# Side-chain replacements in a nanobody designed against a clostridial LpdD-like protein

The target was an LpdD-like chaperone-like domain-containing protein from Clostridia.

Target sequence: MINKIYGVGKYAVSMSVHITTGNGLAVFISGGERPHLGGVALASPSAEIDGQQLSSCDLWTLTVPGHKDAQLAQKIAKKLCTALGEPVSVSLGVHIEHATMDEIKLLCNNVEAAADLFLKEYLKKD

Starting nanobody, the binder (numbered sequentially along the chain): QVQLQESGGGLVQAGGSLRLSCAASGNISDLNRMGWYRQAPGKEREFVAAIASVGVTAYADSVKGRFTISRDNAKNTVYLQMNSLKPEDTAVYYCASRPGKYWGQGTQVTVSS

Predicted starting complex, target first:
């Protein structure tokens, strides 16, 4: 299991990844003032057609009312699946009460940074 | 099925530069994650550098700042630019995709003092 934290204070984001040996990742992302689950996404490498893969990943998304978490979960699942070529599930809940647009952007950027830190560590593994 | 073909190895004096190439073919998901490894005589194979299709890179500490990994997705080719070469960089360099699954045959790099 790989754990990453990015950001400070109420803008800190935690990302925990359970690894299967190249056959999928289960990712949990939380952060902000009230940890919760707001969205879930699955990305999986697309099927081959004529011996070639025509797109990177197929996506499935489940939302809980309130809804930016599901879009961010989808973005991260797609990013990791595209980068690694393996199925990725992302469960995500990030919340700041009465967040401004700048605070929302900072949280999203911190989630992306945590994913990049994970990729840098995971790319070194056999 | 993935095929990997390395080129660009050779003999070079310390302080010199070499650029390795790895031409790859196969399914997109098998080529999203590419890397370079090396094996010196009498040592285990070690990680050198990796690149994901989304542009994220990783390097071994021993090569950071001297080596640069890059890729050309249109040609399915990964490059390793090796600058400021040291005798300790002498090894067979292997291209890999989905590390542990697909390997090239290797290219020899020899750095003389």

All structures and binding effects described here were computed rather than measured and, however plausible, remain predictions.

## CDR1 and CDR3 near the target's C terminus

Round 1 tested R33P in CDR1. Binder R33 lay against target Y122 and L123 and hydrogen-bonded to the backbone of Y122 and K125. Predicted binding was weaker than for the starting design, which remained the baseline. The variant could not be placed reliably on the target, probably because proline has neither arginine's reach nor its hydrogen-bond donors.

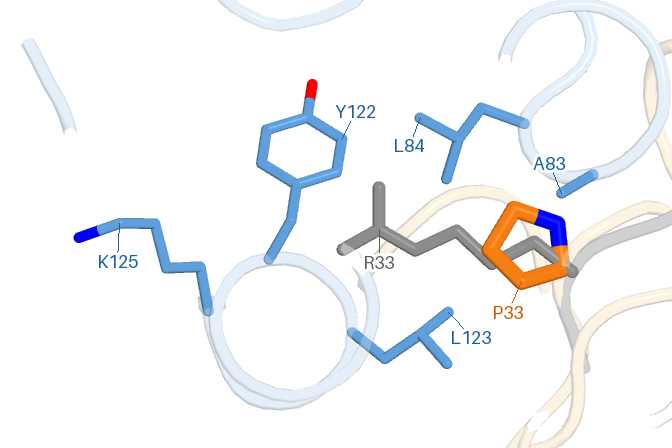
R33P near target Y122, L123 and K125, with the old side chain gray, the new one orange and target residues blue. The close-ups each come from a single predicted structure, whose polar contacts are dashed; the text counts only contacts that most of the models share.

In round 2, R98L replaced a CDR3 arginine that only grazed target G22 and N23. The variant came out behind in the prediction, and its position on the target was uncertain. A positive charge had been removed, but such faint contacts did not explain the result.

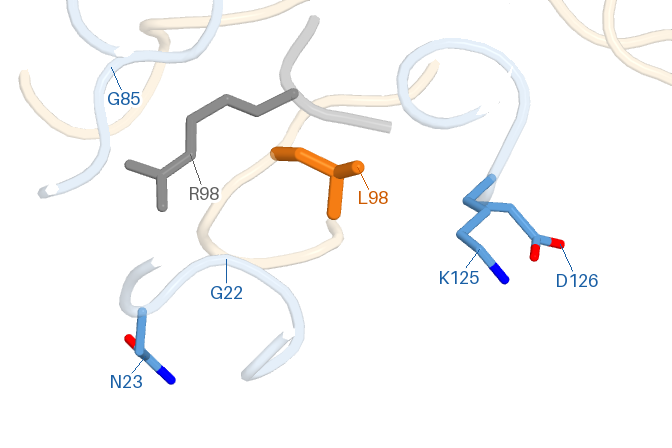
R98L with target G22, N23, K125 and D126.

## CDR1 and CDR2 around the target helix at T82

Round 3 combined I28S, R33Y and S53Q. Binder I28 rested on target Q53, R33 engaged target Y122, L123 and K125, and binder S53 hydrogen-bonded to the backbone of target T82. Predicted binding weakened, and no dependable arrangement emerged. Losing the arginine's hydrogen bonds may have contributed, although no replacement was isolated.

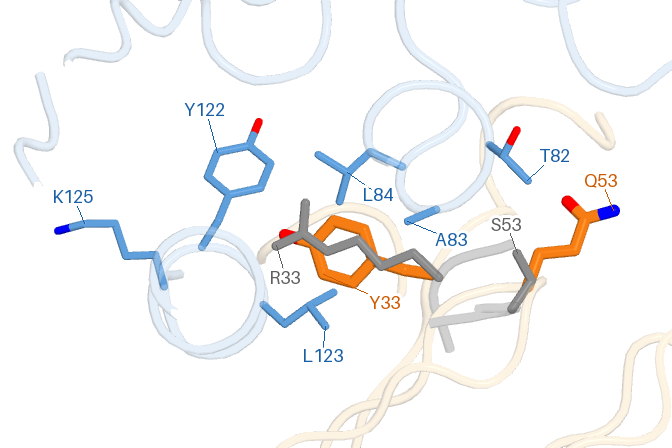
R33Y and S53Q near target T82, A83, Y122 and L123.

Round 4 brought together N32Y, V56T and P99F. In the baseline, N32 hydrogen-bonded to the backbone of target T82, V56 met target L119 and L123, and P99 touched target D126. This set fell behind in the prediction. Without a reliable model of the complex, the cost could not be traced to any one change.

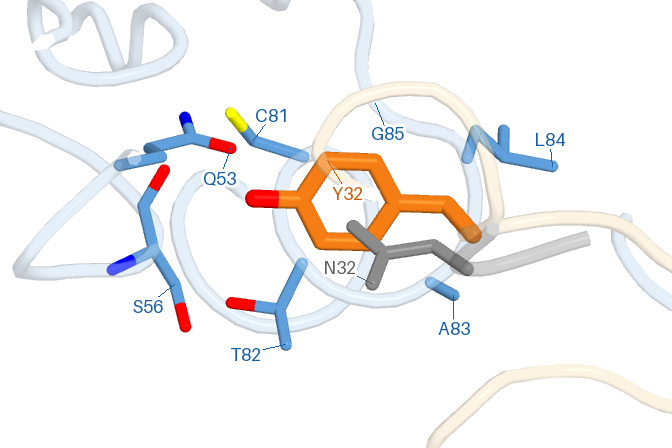
N32Y near target T82, L84 and G85, with the variant laid onto the earlier design's pose.

Round 5 made N32Y alone, again replacing the asparagine bonded to the backbone of target T82. It came out ahead in the prediction and became the baseline. The tyrosine lay against target L54, L84 and G85 and hydrogen-bonded to the L54 backbone. Binder S53 gained a main-chain hydrogen bond with target A83, and P99 reached target G22, while R33 lost its bond to target K125. The ring probably covered nonpolar surface that asparagine was too small to fill, which suggested that the setback in round 4 involved the accompanying replacements.

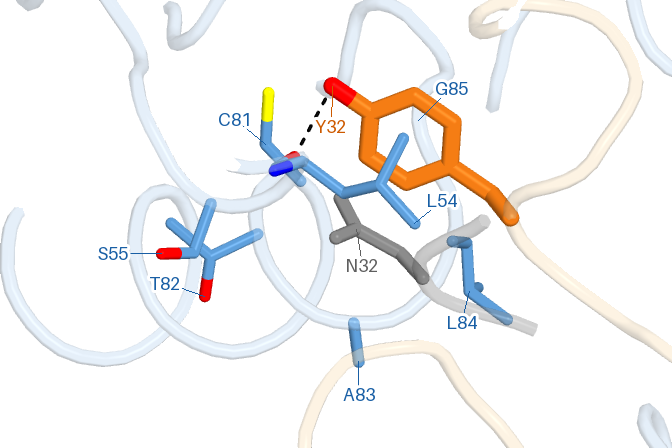
N32Y among target L54, S55, L84 and G85.

Y32R, S53G and Y59H followed in round 6. Binder Y32 sat among target L54, L84 and G85; binder S53 touched target L54 and hydrogen-bonded to T82 and A83; and Y59 brushed target K124. Predicted binding was much weaker. R32 bonded to the backbone of target S56 and C81 and still touched G85, but left both leucines. G53 kept only the main-chain bond to target A83, and H59 remained peripheral. Lost aromatic packing and a more flexible CDR2 were both plausible causes.

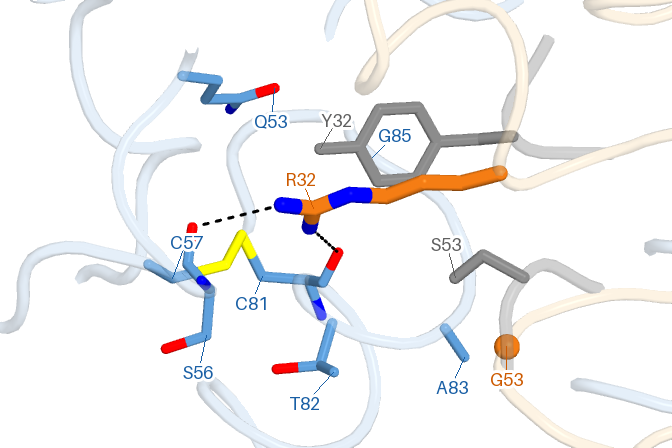
Y32R and S53G near target S56, C81, T82, A83 and G85.

## Contacts along the target's C-terminal helix

Round 7 tested R33M, replacing the arginine that lay along target Y122 and L123 and bonded to the Y122 backbone. The variant came out far behind in the prediction and had no well-defined placement. Methionine is long and flexible but donates no side-chain hydrogen bonds, so nonpolar contact alone was apparently insufficient here.

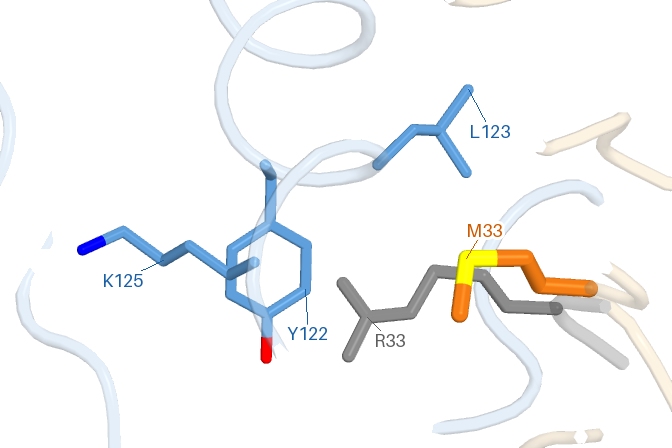
R33M beside target Y122, L123 and K125.

In round 8, V56I enlarged the CDR2 valine touching target L119 and L123. Predicted binding was essentially unchanged, and valine was retained. Isoleucine kept the contact with L119 but not L123, so the extra carbon seemed to add no useful packing.

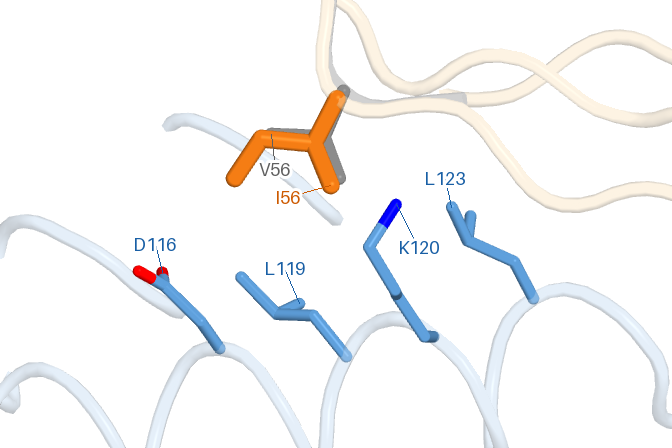
V56I beside target L119, K120 and L123.

## The CDR loops and the rim of the interface

Round 9 combined N27Y, S53A and G100Q. Binder N27 and G100 had no consistent target contacts, whereas binder S53 touched target L54 and hydrogen-bonded to T82 and A83. Predicted binding strengthened, and all three replacements entered the baseline. Y27 reached target E48, A53 kept only the main-chain bond to target A83, and Q100 made no lasting contact. The tyrosine may have usefully extended the interface, but its share of the gain could not be separated.

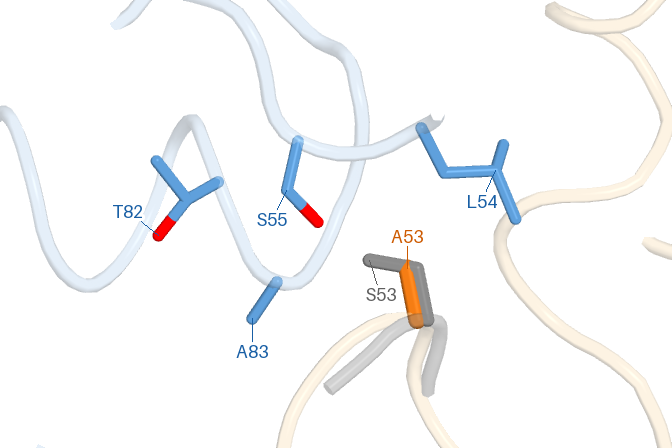
S53A near target L54, S55, T82 and A83.

Round 10 paired two reversions, Y27N and A53S, with P99G. Binder Y27 had rested on target E48, A53 had bonded to target A83, and P99 had contacted target G22. The combination came out behind in the prediction. N27 scarcely reached E48, the serine bonded to target T82 instead of A83, and G99 only skimmed target D126. Binder R33 formed salt bridges with target E86 and D126, while binder R98 lost one it had acquired with D126. Either the reversions or a loosened CDR3 could have been responsible.

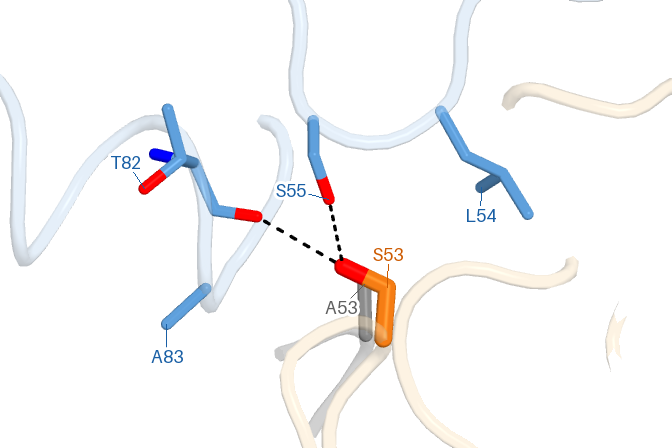
A53S near target L54, S55, T82 and A83.

Round 11 isolated P99F, replacing the proline that touched target G22. Predicted binding was weaker, even though phenylalanine reached target T21, G22 and D126. Binder R33 shifted from target Y122 toward L123 and D126, and R98 again lost its salt bridge. Proline's value may have lain in holding CDR3 in a shape that suited both arginines.

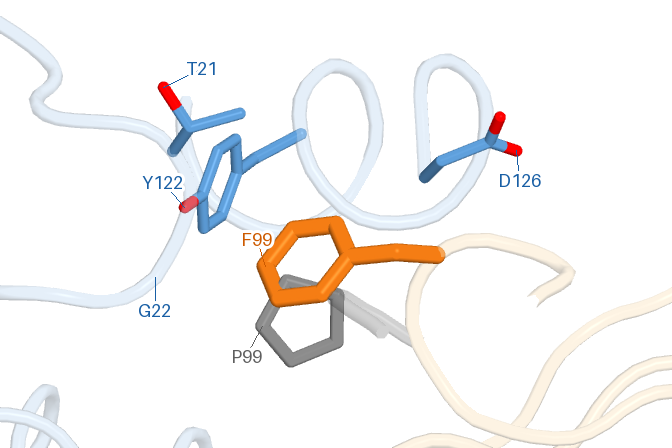
P99F among target T21, G22, Y122 and D126.

## CDR2 and neighboring CDR1 contacts

In round 12, V54T replaced a binder valine that by then only lightly touched target S55, T82 and A83. The variant came out ahead in the prediction and was adopted as the baseline. Threonine sat more firmly against T82 and A83, and binder I28 gained contact with target Q52, although R33 lost its packing against target Y122. With a similar shape but greater polarity, threonine perhaps suited this spot better; no new hydrogen bond accounted for the gain.

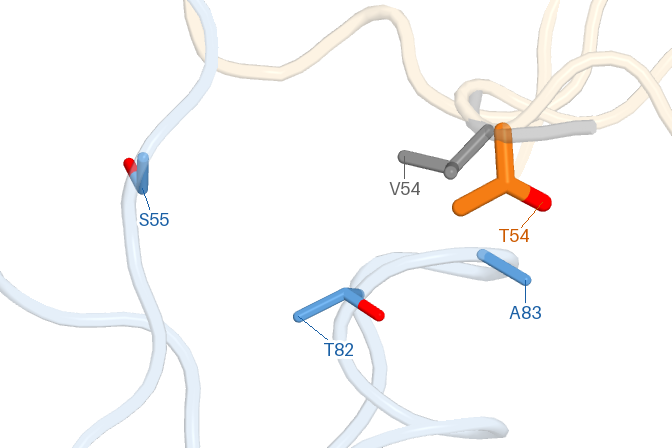
V54T beside target S55, T82 and A83.

Round 13 introduced Y27Q, R33Y and T54L. Binder Y27 now bonded to the backbone of target E48 and lay against D50 and G51; R33 bonded to the backbone of target Y122 and K125; and T54 contacted target T82 and A83. Predicted binding became far weaker, with no trustworthy placement. Several anchors had changed at once, though the result was consistent with a need for arginine at binder position 33.

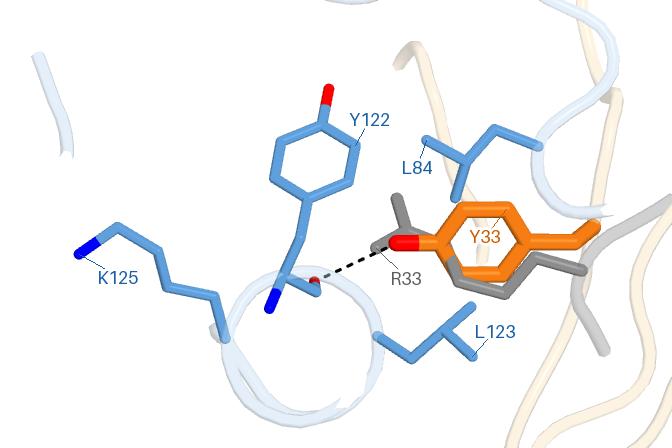
R33Y near target L84, Y122, L123 and K125.

Round 14 tested T57E at a binder residue whose backbone hydrogen-bonded to target K120. It finished about level in the prediction, and threonine stayed. The bond persisted, as expected for a main-chain interaction, but glutamate formed no salt bridge with the lysine. Binder I28 lost touch with target Q52.

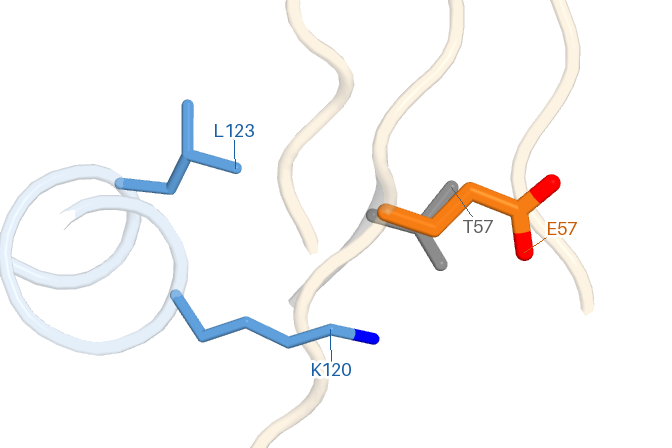
T57E near target K120 and L123.

Round 15 combined R33K, A53F and Y59K. Binder R33 engaged target Y122, L123 and K125, A53 shared a main-chain bond with target A83, and Y59 grazed target K124. Predicted binding was weaker. K33 touched target L84 and L123 and paired with E86, but lacked arginine's bonds to the backbone. F53 kept its bond and added contact with target S55, K59 stayed marginal, and binder Y32 lost target L54. Positive charge alone may not have replaced arginine, although the bulky phenylalanine could also have disturbed the fit.

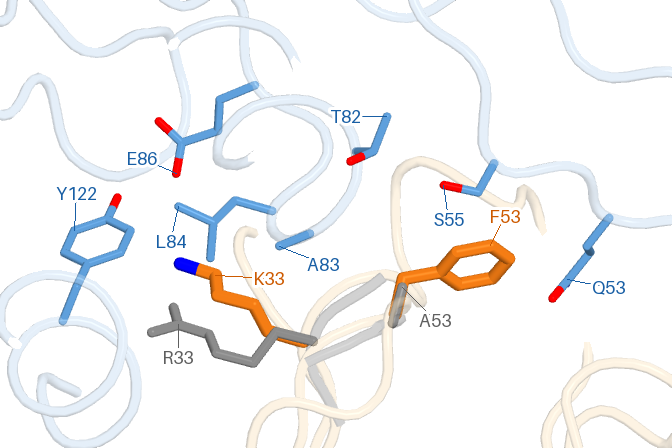
R33K and A53F near target S55, A83, L84, E86 and Y122.

## CDR3 and the tip of CDR1

In round 16, R98Q replaced the binder arginine that formed a salt bridge with target D126. The variant landed far behind in the prediction. Glutamine made only glancing contact with target K125 and D126. Together with R98L, this suggested that positive charge mattered here, since neither a polar nor a nonpolar neutral residue could stand in.

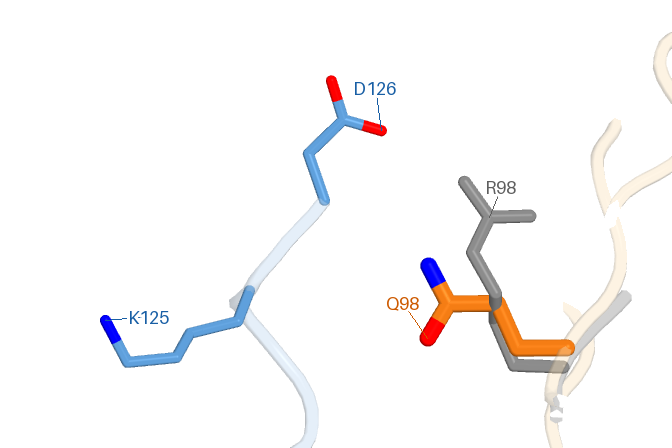
R98Q beside target K125 and D126.

Round 17 tested S29R. Binder S29 lay against target E48 and G51 and shared a main-chain hydrogen bond with G51. Predicted binding hardly changed, so serine was kept. Arginine instead touched target P45 and bonded to the S46 backbone, while binder Y37 and A53 gained contacts with target D126 and L54, respectively. The new contacts apparently just offset those lost.

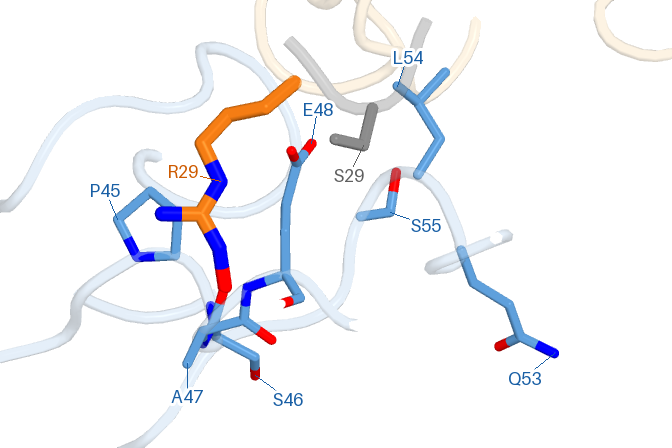
S29R near target P45, S46 and E48.

Round 18 made P99S, replacing the proline that contacted target G22 and E86. It came out behind in the prediction. Serine only brushed target D126, binder V56 lost target K120 and L123, and the salt bridge from binder R98 disappeared. That bridge had also been lost with glycine or phenylalanine at position 99, supporting a role for proline in positioning its neighbor.

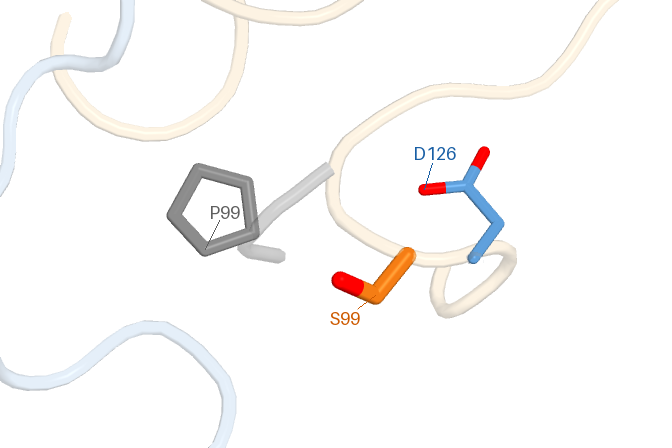
P99S near target D126, with the old binder laid onto the new pose.

## What the predictions favored at this target

The best design was the round 12 baseline, carrying N27Y, N32Y, S53A, V54T and G100Q. Its predicted binding was far stronger than that of the starting nanobody, and its interface was modelled with confidence.

Final sequence: QVQLQESGGGLVQAGGSLRLSCAASGYISDLYRMGWYRQAPGKEREFVAAIAATGVTAYADSVKGRFTISRDNAKNTVYLQMNSLKPEDTAVYYCASRPQKYWGQGTQVTVSS

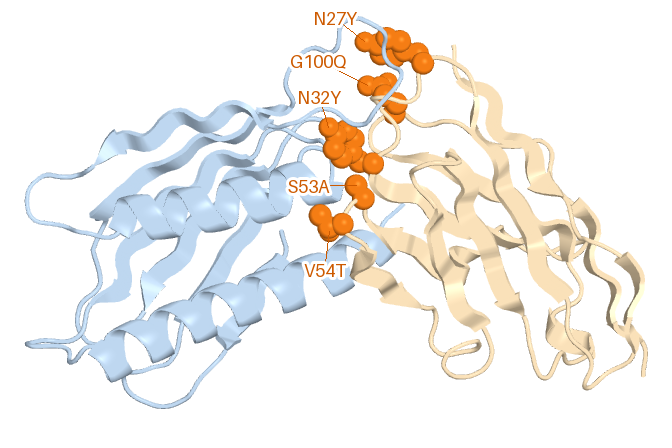
The final complex, with the target pale blue, the binder pale orange and side chains that differ from the start as orange spheres.

The predictions favored tyrosine at binder position 32, against target L54, S55, T82, L84 and G85. They also favored arginine at 33 to bond with the backbone of target Y122 and K125, arginine at 98 to pair with target D126, and proline at 99 beside it. In CDR2, compact side chains suited the two target helices: binder A53 and T54 at target T82 and A83, and binder A50, A52, V56 and A58 around target L123. Binder residues 26 to 29 followed the target loop from E48 to Q52, with Y27 a plausible but unisolated contributor.

Binder positions 29, 56 and 57 tolerated the single replacements tried, without predicted benefit. The changes to avoid were removing the aromatic ring at 32, substituting either arginine, and replacing P99, even when the new side chain touched more of the target.